The target is large ribosomal subunit protein uL10 from unclassified Candidatus Dependentiae, possibly just one domain of it.

Target sequence: MNRQDKELLVGSLTERLSKSQAVFLVQVQGLTVAQLQSLRRGVSQRGGQVEVAKNTLLARASQGIAGVEGLTPYYTQQIAVVFANSDVPGVARVIYDASKEIEKLSVTIGCFEGQVIGSDEMVFLATLPPREVLLAQVCGGLMAPVTATVSIMHQMIARLLSVLQQASEKEL

Starting binder sequence: SPDARKLKILFLVILRYLKEEYSGDPKIKKKIEKAIEELQNVPDDEISAEEMLRIFIRLVIKVFN

In silico complex, binder last:
Amino acid sequence: MNRQDKELLVGSLTERLSKSQAVFLVQVQGLTVAQLQSLRRGVSQRGGQVEVAKNTLLARASQGIAGVEGLTPYYTQQIAVVFANSDVPGVARVIYDASKEIEKLSVTIGCFEGQVIGSDEMVFLATLPPREVLLAQVCGGLMAPVTATVSIMHQMIARLLSVLQQASEKEL
Amino acid sequence: SPDARKLKILFLVILRYLKEEYSGDPKIKKKIEKAIEELQNVPDDEISAEEMLRIFIRLVIKVFN
């Protein structure tokens, strides 16, 4: 790759890193071509993108981007960067499911809406109810009077989070 | 708290979904964008899950009022 091609790639990566809703770092060292293409396909079906690039180019592209700079220490070994734009939980779910099937594939860290997200938060994202379920709970609350809307939303969200927390605790 | 942090992430997901649903309404879309910015700045390590939930409910009410 010549100097002009590297500069164009760095510029493209910088733009995607700054504009994406979420960015996930996935260790892909030792994956077969078929396994990597399966990951690319699953991520693409959720509106995301997978980019495998040299760590030095990723480090250059990440400079000056809030939240994304926190990922720089994790550019080690062979990584793929997964960009998610509209279906962040869906992309997280694809990566999580792939990591369960492929021993050499693991998620190290991510960034969502300026928040650095560790493995626990990645699992949480991957296990969220579907978009339609979450929106139905919020929209159902908005059809009631204001005080009832606030109470219903509070109870639904708190109950859902409590169930997810109890499931995680019982796995210990 | 760790629970407040998970709730913040969930609420940001919900607000992004709402932003997409209301992309055709510039007034509501702008209010959702403001709510996202406010939520991003809430210190999740200094508050409880209940406080984070109350903040989110107040933000949603502001968007639709």

Every structure and outcome here is a computed prediction, with no laboratory measurement behind it.

## Round 1

Would dropping the binder with Y17K and L53K from a test panel mean missing an improvement?

Prediction: No, its binding declines steeply. In the starting design, Y17 rests against target P89, R131 and L135, and L53 against target H154 and I157. The variant cannot be placed reliably on the target, so its contacts are unknown. Charges in these largely nonpolar sites are a plausible cause, though either replacement could be responsible. The starting design remains the incumbent, the best so far.

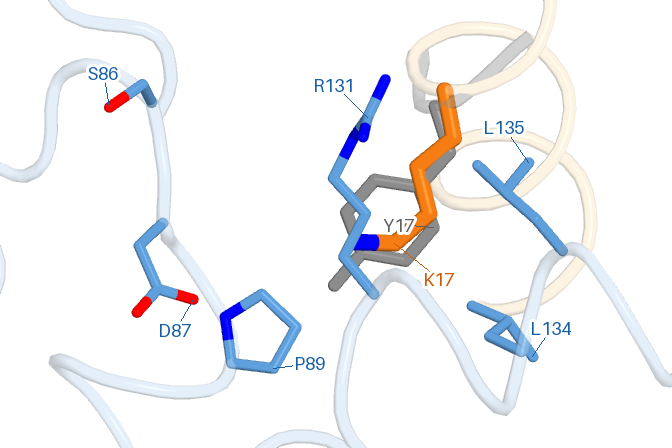
Y17K near target P89, R131, L134 and L135, with the old side chain gray, the new one orange and target residues blue. Here and below, any dashes link polar atoms that lie close in one sampled model; the text goes by what most predictions agree on, which may be fewer bonds.

## Round 2

Tighter or looser binding after Q40K and L53T?

Prediction: Tighter. On the binder's second helix, Q40 hydrogen-bonds to target E113, including its backbone, whereas K40 lies against that glutamate and forms a salt bridge. On the third helix, the smaller T53 keeps leucine's contact with target I157 but gives up H154. Binder D3 and K8 also lose hydrogen bonds. The charge pairing may explain the gain, but neither replacement is tested alone. Both enter the new incumbent.

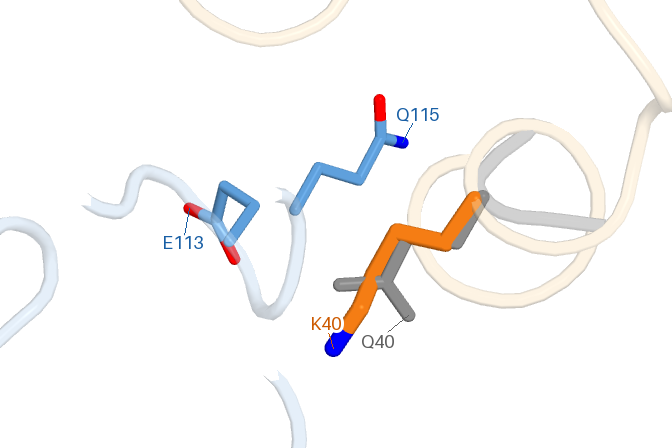
Q40K beside target E113 and Q115.

## Round 3

Do L10M and R16S give better affinity than the incumbent has?

Prediction: No, about equal affinity. On the first helix, M10 keeps leucine's contacts with target F124, L128 and L134 and also reaches M156 and I157. S16 hydrogen-bonds to target Q21, which R16 leans on, but forfeits arginine's salt bridge with target E113. A gain and a loss may cancel, or neither may matter much. The incumbent stays.

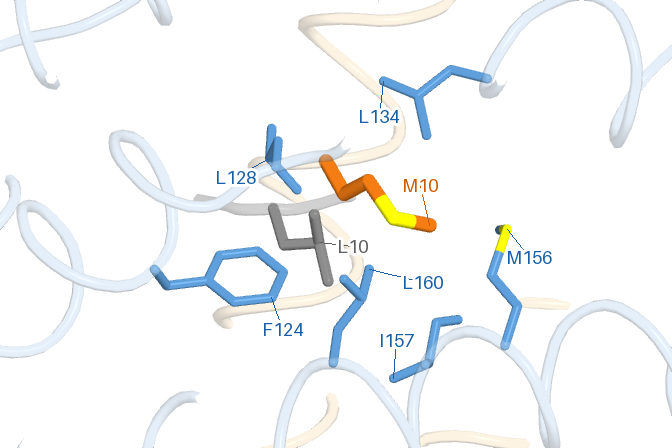
L10M among target F124, L128, L134, M156 and I157.

## Round 4

Does I9M turn the incumbent into a better or a worse binder?

Prediction: A better binder. On the first helix, I9 sits against target F112, E121, F124 and L125. M9 keeps them all and adds I117, while binder I57 regains a contact with target V150 lost in round 2. Methionine is longer and more flexible than branched isoleucine, so it probably fills this mostly hydrophobic pocket more fully. M9 joins K40 and T53 in the incumbent.

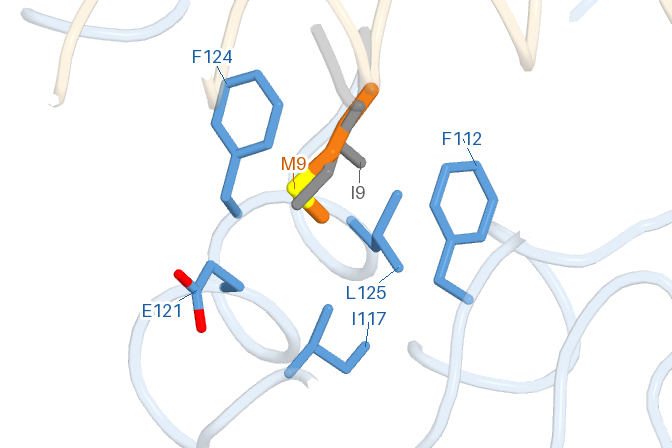
I9M among target F112, I117, E121, F124 and L125.

## Round 5

Does the variant with M9Q and F56M bind better or worse than the incumbent?

Prediction: Worse, binding drops. Q9 stays against target F112 and E121 and hydrogen-bonds to the latter, but lets go of I117, F124 and L125. On the third helix, F56 only grazes target M153, and M56 has no lasting contact. A polar amide seems a poor substitute for methionine in a greasy pocket, although F56M may share the blame. Neither is kept.

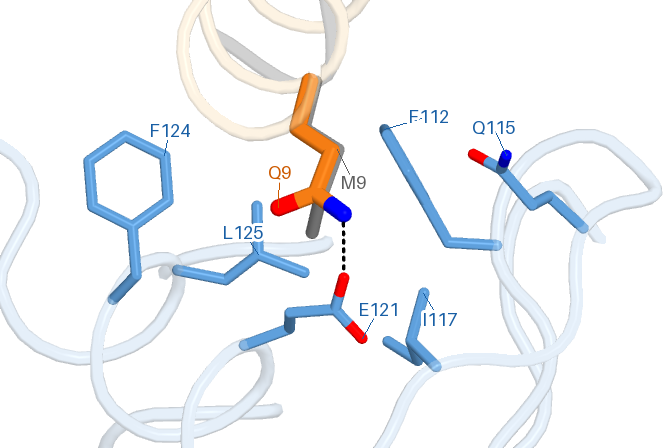
M9Q among target F112, I117, E121, F124 and L125.

## Round 6

Should I expect Y17F and F56E to leave binding intact, or change it?

Prediction: They change it, for the worse. F17 retains tyrosine's contacts with target P89, R131, L134 and L135 and adds D87, while E56 loses phenylalanine's light touch on target M153. The binder shifts, and its L7, L10 and I57 part from target L161, L134 and V150, respectively. A charge beside hydrophobic surface could be the cause, but the missing tyrosine hydroxyl cannot be ruled out. The incumbent stays.

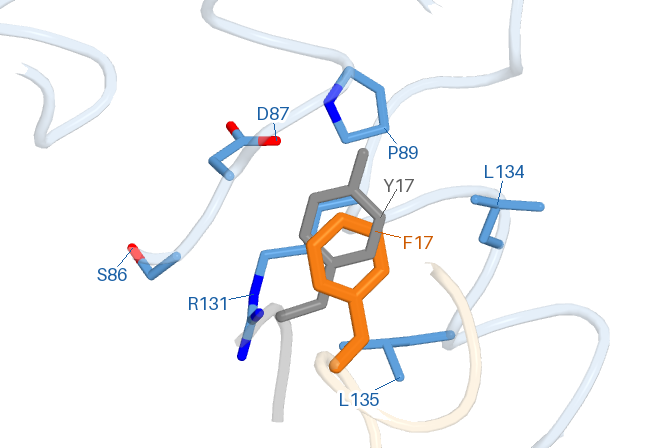
Y17F near target D87, P89, R131, L134 and L135.

## Round 7

Would leaving out the K34E variant mean missing a better binder?

Prediction: No, it binds about the same. Neither lysine nor glutamate at this second-helix position makes lasting contact with the target, which probably explains why reversing the charge matters so little. K34 is retained.

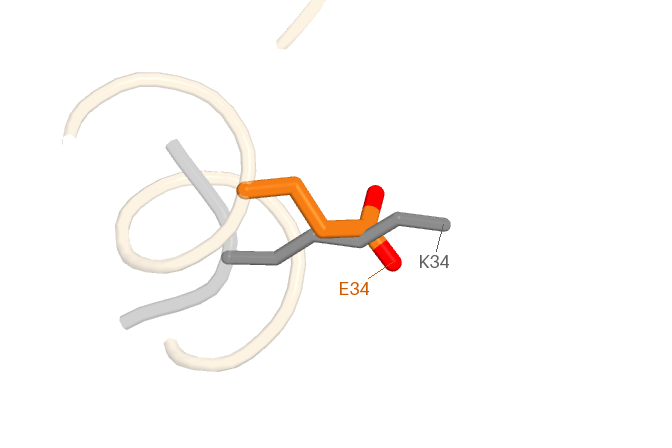
K34E, with no target residue near enough to be drawn.

## Round 8

Is binding tighter or looser with P2R and K40R?

Prediction: Neither, really. P2, at the start of the first helix, has no stable partner on the target, whereas R2 forms a salt bridge with target D120. K40 lies against target E113, and R40 adds a salt bridge and a hydrogen bond to that residue's backbone. Exposed polar contacts compete with water, which may limit their value. Neither replacement is carried forward.

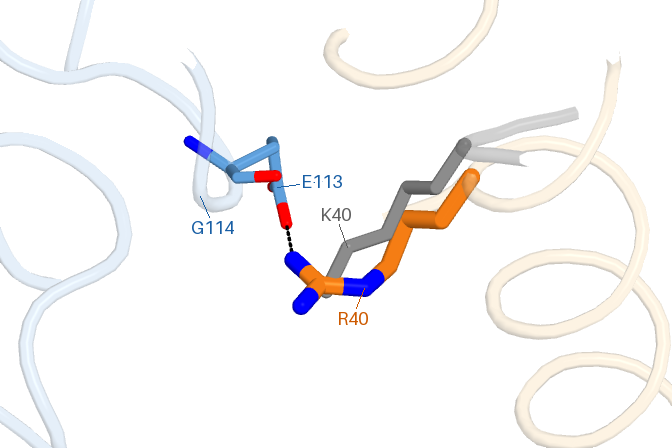
K40R beside target E113 and G114.

## Round 9

Does F11Y improve on the incumbent's affinity?

Prediction: No, affinity is about equal. F11, on the first helix, presses against target I157, while Y11 only brushes it. Binder V60 also loses contact with target M153. The site seems to tolerate an added hydroxyl without rewarding it, and F11 stays.

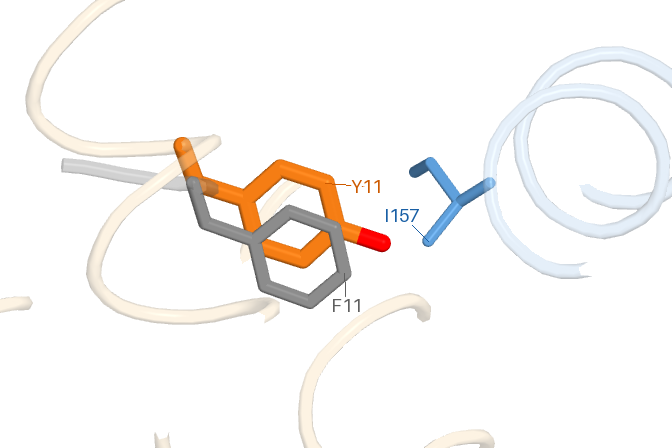
F11Y beside target I157.

## Round 10

Does K40R on its own make a better or a worse binder?

Prediction: Neither, it stays comparable. As in round 8, arginine keeps lysine's contact with target E113 and adds a salt bridge and a backbone hydrogen bond. Lysine's salt bridge comes and goes between models, so either positive side chain appears able to serve this acidic partner. K40 remains.

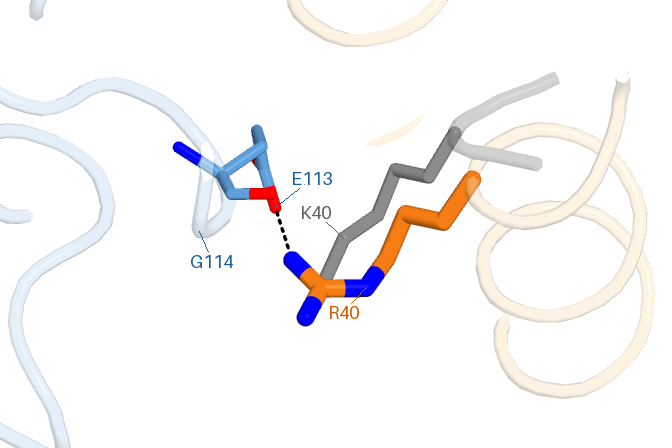
K40R next to target E113 and G114.

## Round 11

Does the I14V variant bind the target better or worse than the incumbent?

Prediction: About the same. On the first helix, I14 skims target L134 and V138, and the smaller V14 settles more firmly against both. Elsewhere, binder I57 and V60 lose target V150 and M153, binder F56 gains target V138, and binder E21 comes near the like-charged target E132. These changes may offset one another. I14 is kept.

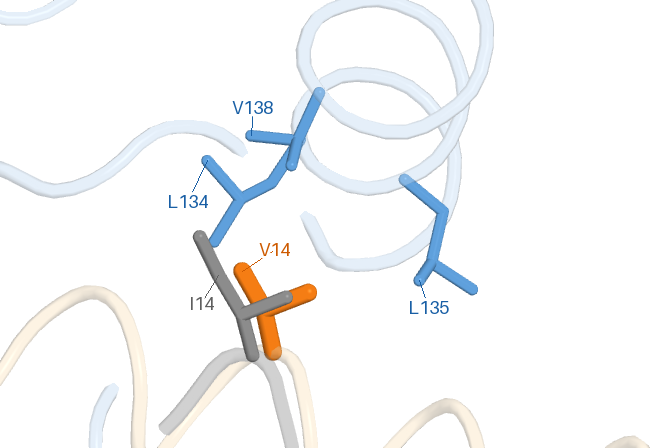
I14V near target L134, L135 and V138.

## Round 12

Will V13I change binding or leave it intact?

Prediction: It leaves binding intact. Both side chains meet target P89 and F112 from the first helix, so the extra carbon finds no new partner. Binder Y17 loses target P89 and L134, perhaps nudged by the added bulk, with no evident cost. V13 stays.

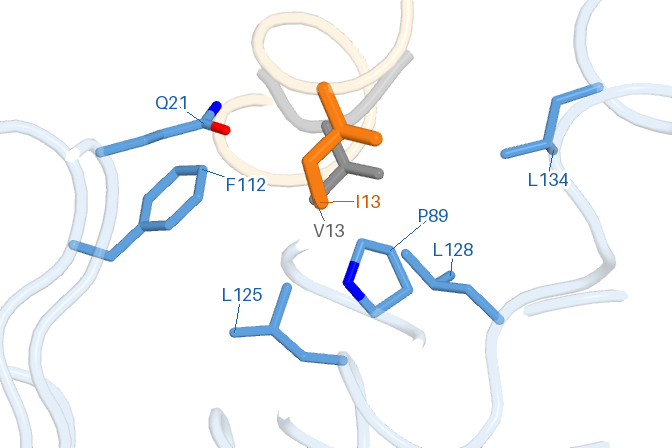
V13I near target P89, F112, L125 and L128.

## Round 13

If F64I is dropped from the panel, is a better binder missed?

Prediction: No, binding is much the same. Near the binder's C-terminus, F64 rests on target L142, which I64 scarcely reaches. That suggests close aromatic contact at this edge of the interface contributes little. The incumbent is unchanged.

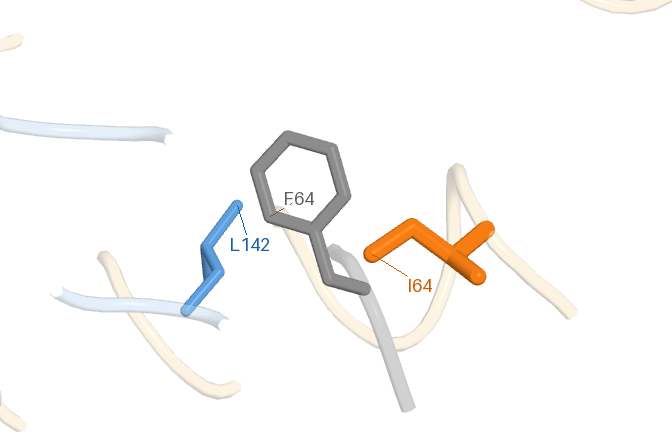
F64I beside target L142.

## Round 14

Tighter or looser binding after K6L?

Prediction: Neither. On the first helix, K6 forms a salt bridge with target D120 and lies along F124. L6 gives up the bridge, keeps F124 and reaches target L161. The binder shifts, and its L7 and F11 lose target L161 and I157, respectively. This looks like an even trade, and K6 remains.

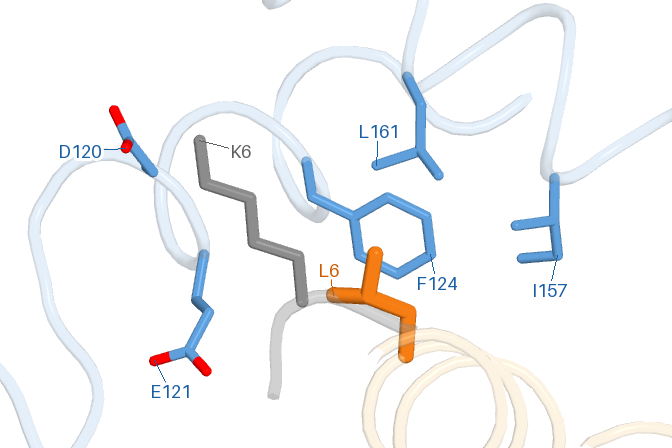
K6L near target D120, F124 and L161.

## Round 15

Do K6L and K31R together give better affinity than the incumbent?

Prediction: No, roughly equal affinity. L6 again exchanges the salt bridge with target D120 for contact with L161 while holding on to F124. Position 31, on the second helix, has no lasting target contact as lysine or arginine. Binder E50, R54 and I57 gain contacts with target H154, V150 and T149, respectively, to no clear benefit. Neither replacement is adopted.

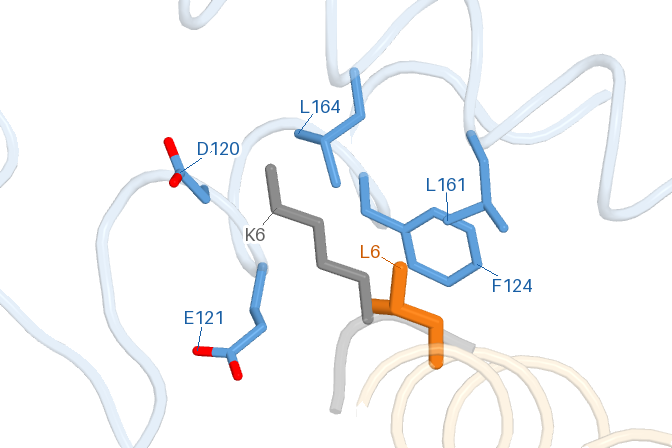
K6L beside target D120, F124, L161 and L164.

## Round 16

Is the binder better or worse with K8S?

Prediction: Neither, it is comparable. K8, on the first helix, makes only glancing contact with target Q115, and the short serine makes no steady contact at all. There seems to be little to lose here. The incumbent keeps K8.

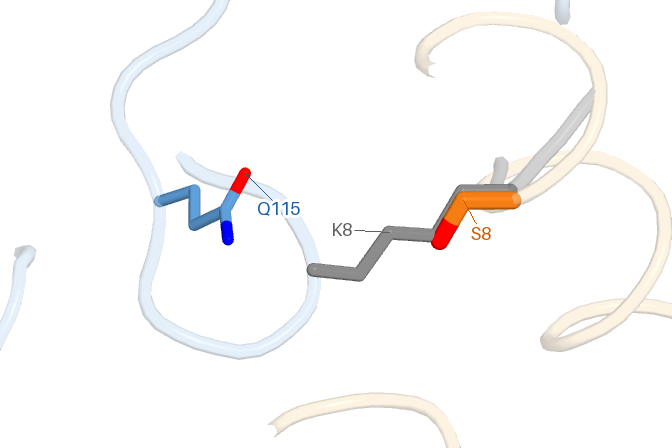
K8S near target Q115.

## Round 17

Should I expect binding to stay intact or to change with Y17P?

Prediction: It changes, greatly for the worse. P17 still touches target R131 and L135 but loses tyrosine's contacts with P89 and L134. Binder E20 and E21 both lose their salt bridges to target R131, and binder L7 leaves target L161. Proline lacks the aromatic ring and cannot donate a helical backbone hydrogen bond, so it probably both empties the site and distorts the first helix. Y17 is retained.

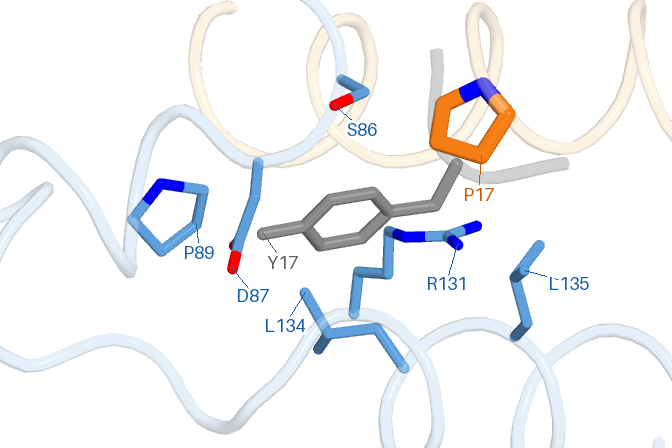
Y17P near target P89, R131, L134 and L135.

## The best design and what the target wants

The best design is the incumbent from round 4, carrying I9M, Q40K and L53T. It is predicted to bind far better than the starting design, and its interface is modelled with confidence.

Final binder sequence: SPDARKLKMLFLVILRYLKEEYSGDPKIKKKIEKAIEELKNVPDDEISAEEMTRIFIRLVIKVFN

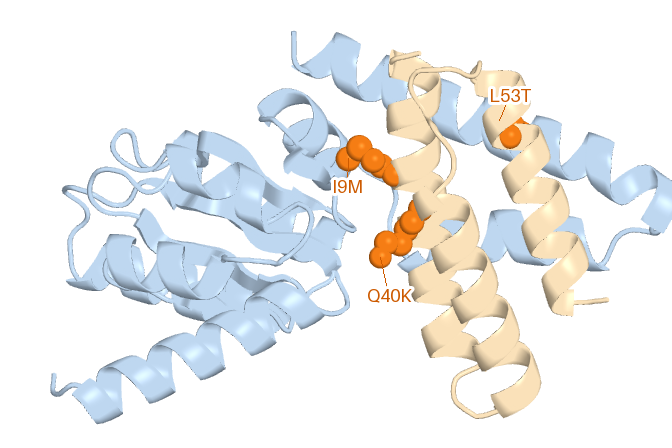
The final complex, with the target pale blue, the binder pale orange and the side chains that differ from the start as orange spheres.

The predictions favor a hydrophobic face on the binder's first helix. Position 9 does best with a long, flexible, nonpolar side chain, as methionine reaches target F112, I117, F124 and L125. Binder L10 and V13 extend this face across target L128, L134 and P89. Position 17 does best as tyrosine, spanning target P89, R131, L134 and L135. Every variant replacing it is predicted to bind worse, though only proline is tested alone.

The third helix covers more nonpolar surface, with binder T53, I57, V60 and F64 meeting target I157, V150, M153 and L142, respectively. Position 53 accepts a small, uncharged side chain. F56 seems worth keeping despite its slight contact, since both variants lacking it fare worse, although each has another replacement.

Around this core, the models favor complementary charges: lysine or arginine at binder position 40 by target E113, binder R5 by target E121, and binder E20 and E21 by target R131. Further polar contacts bring no evident gain, and the replacements tried at binder positions 2, 6, 8, 31 and 34 make little difference.

Above all, the predictions argue against proline at position 17. With less certainty, because these replacements come in pairs, they also argue against glutamine at 9, lysine at 17 or 53, and glutamate at 56, all of which bring polar or charged groups to largely hydrophobic parts of the target.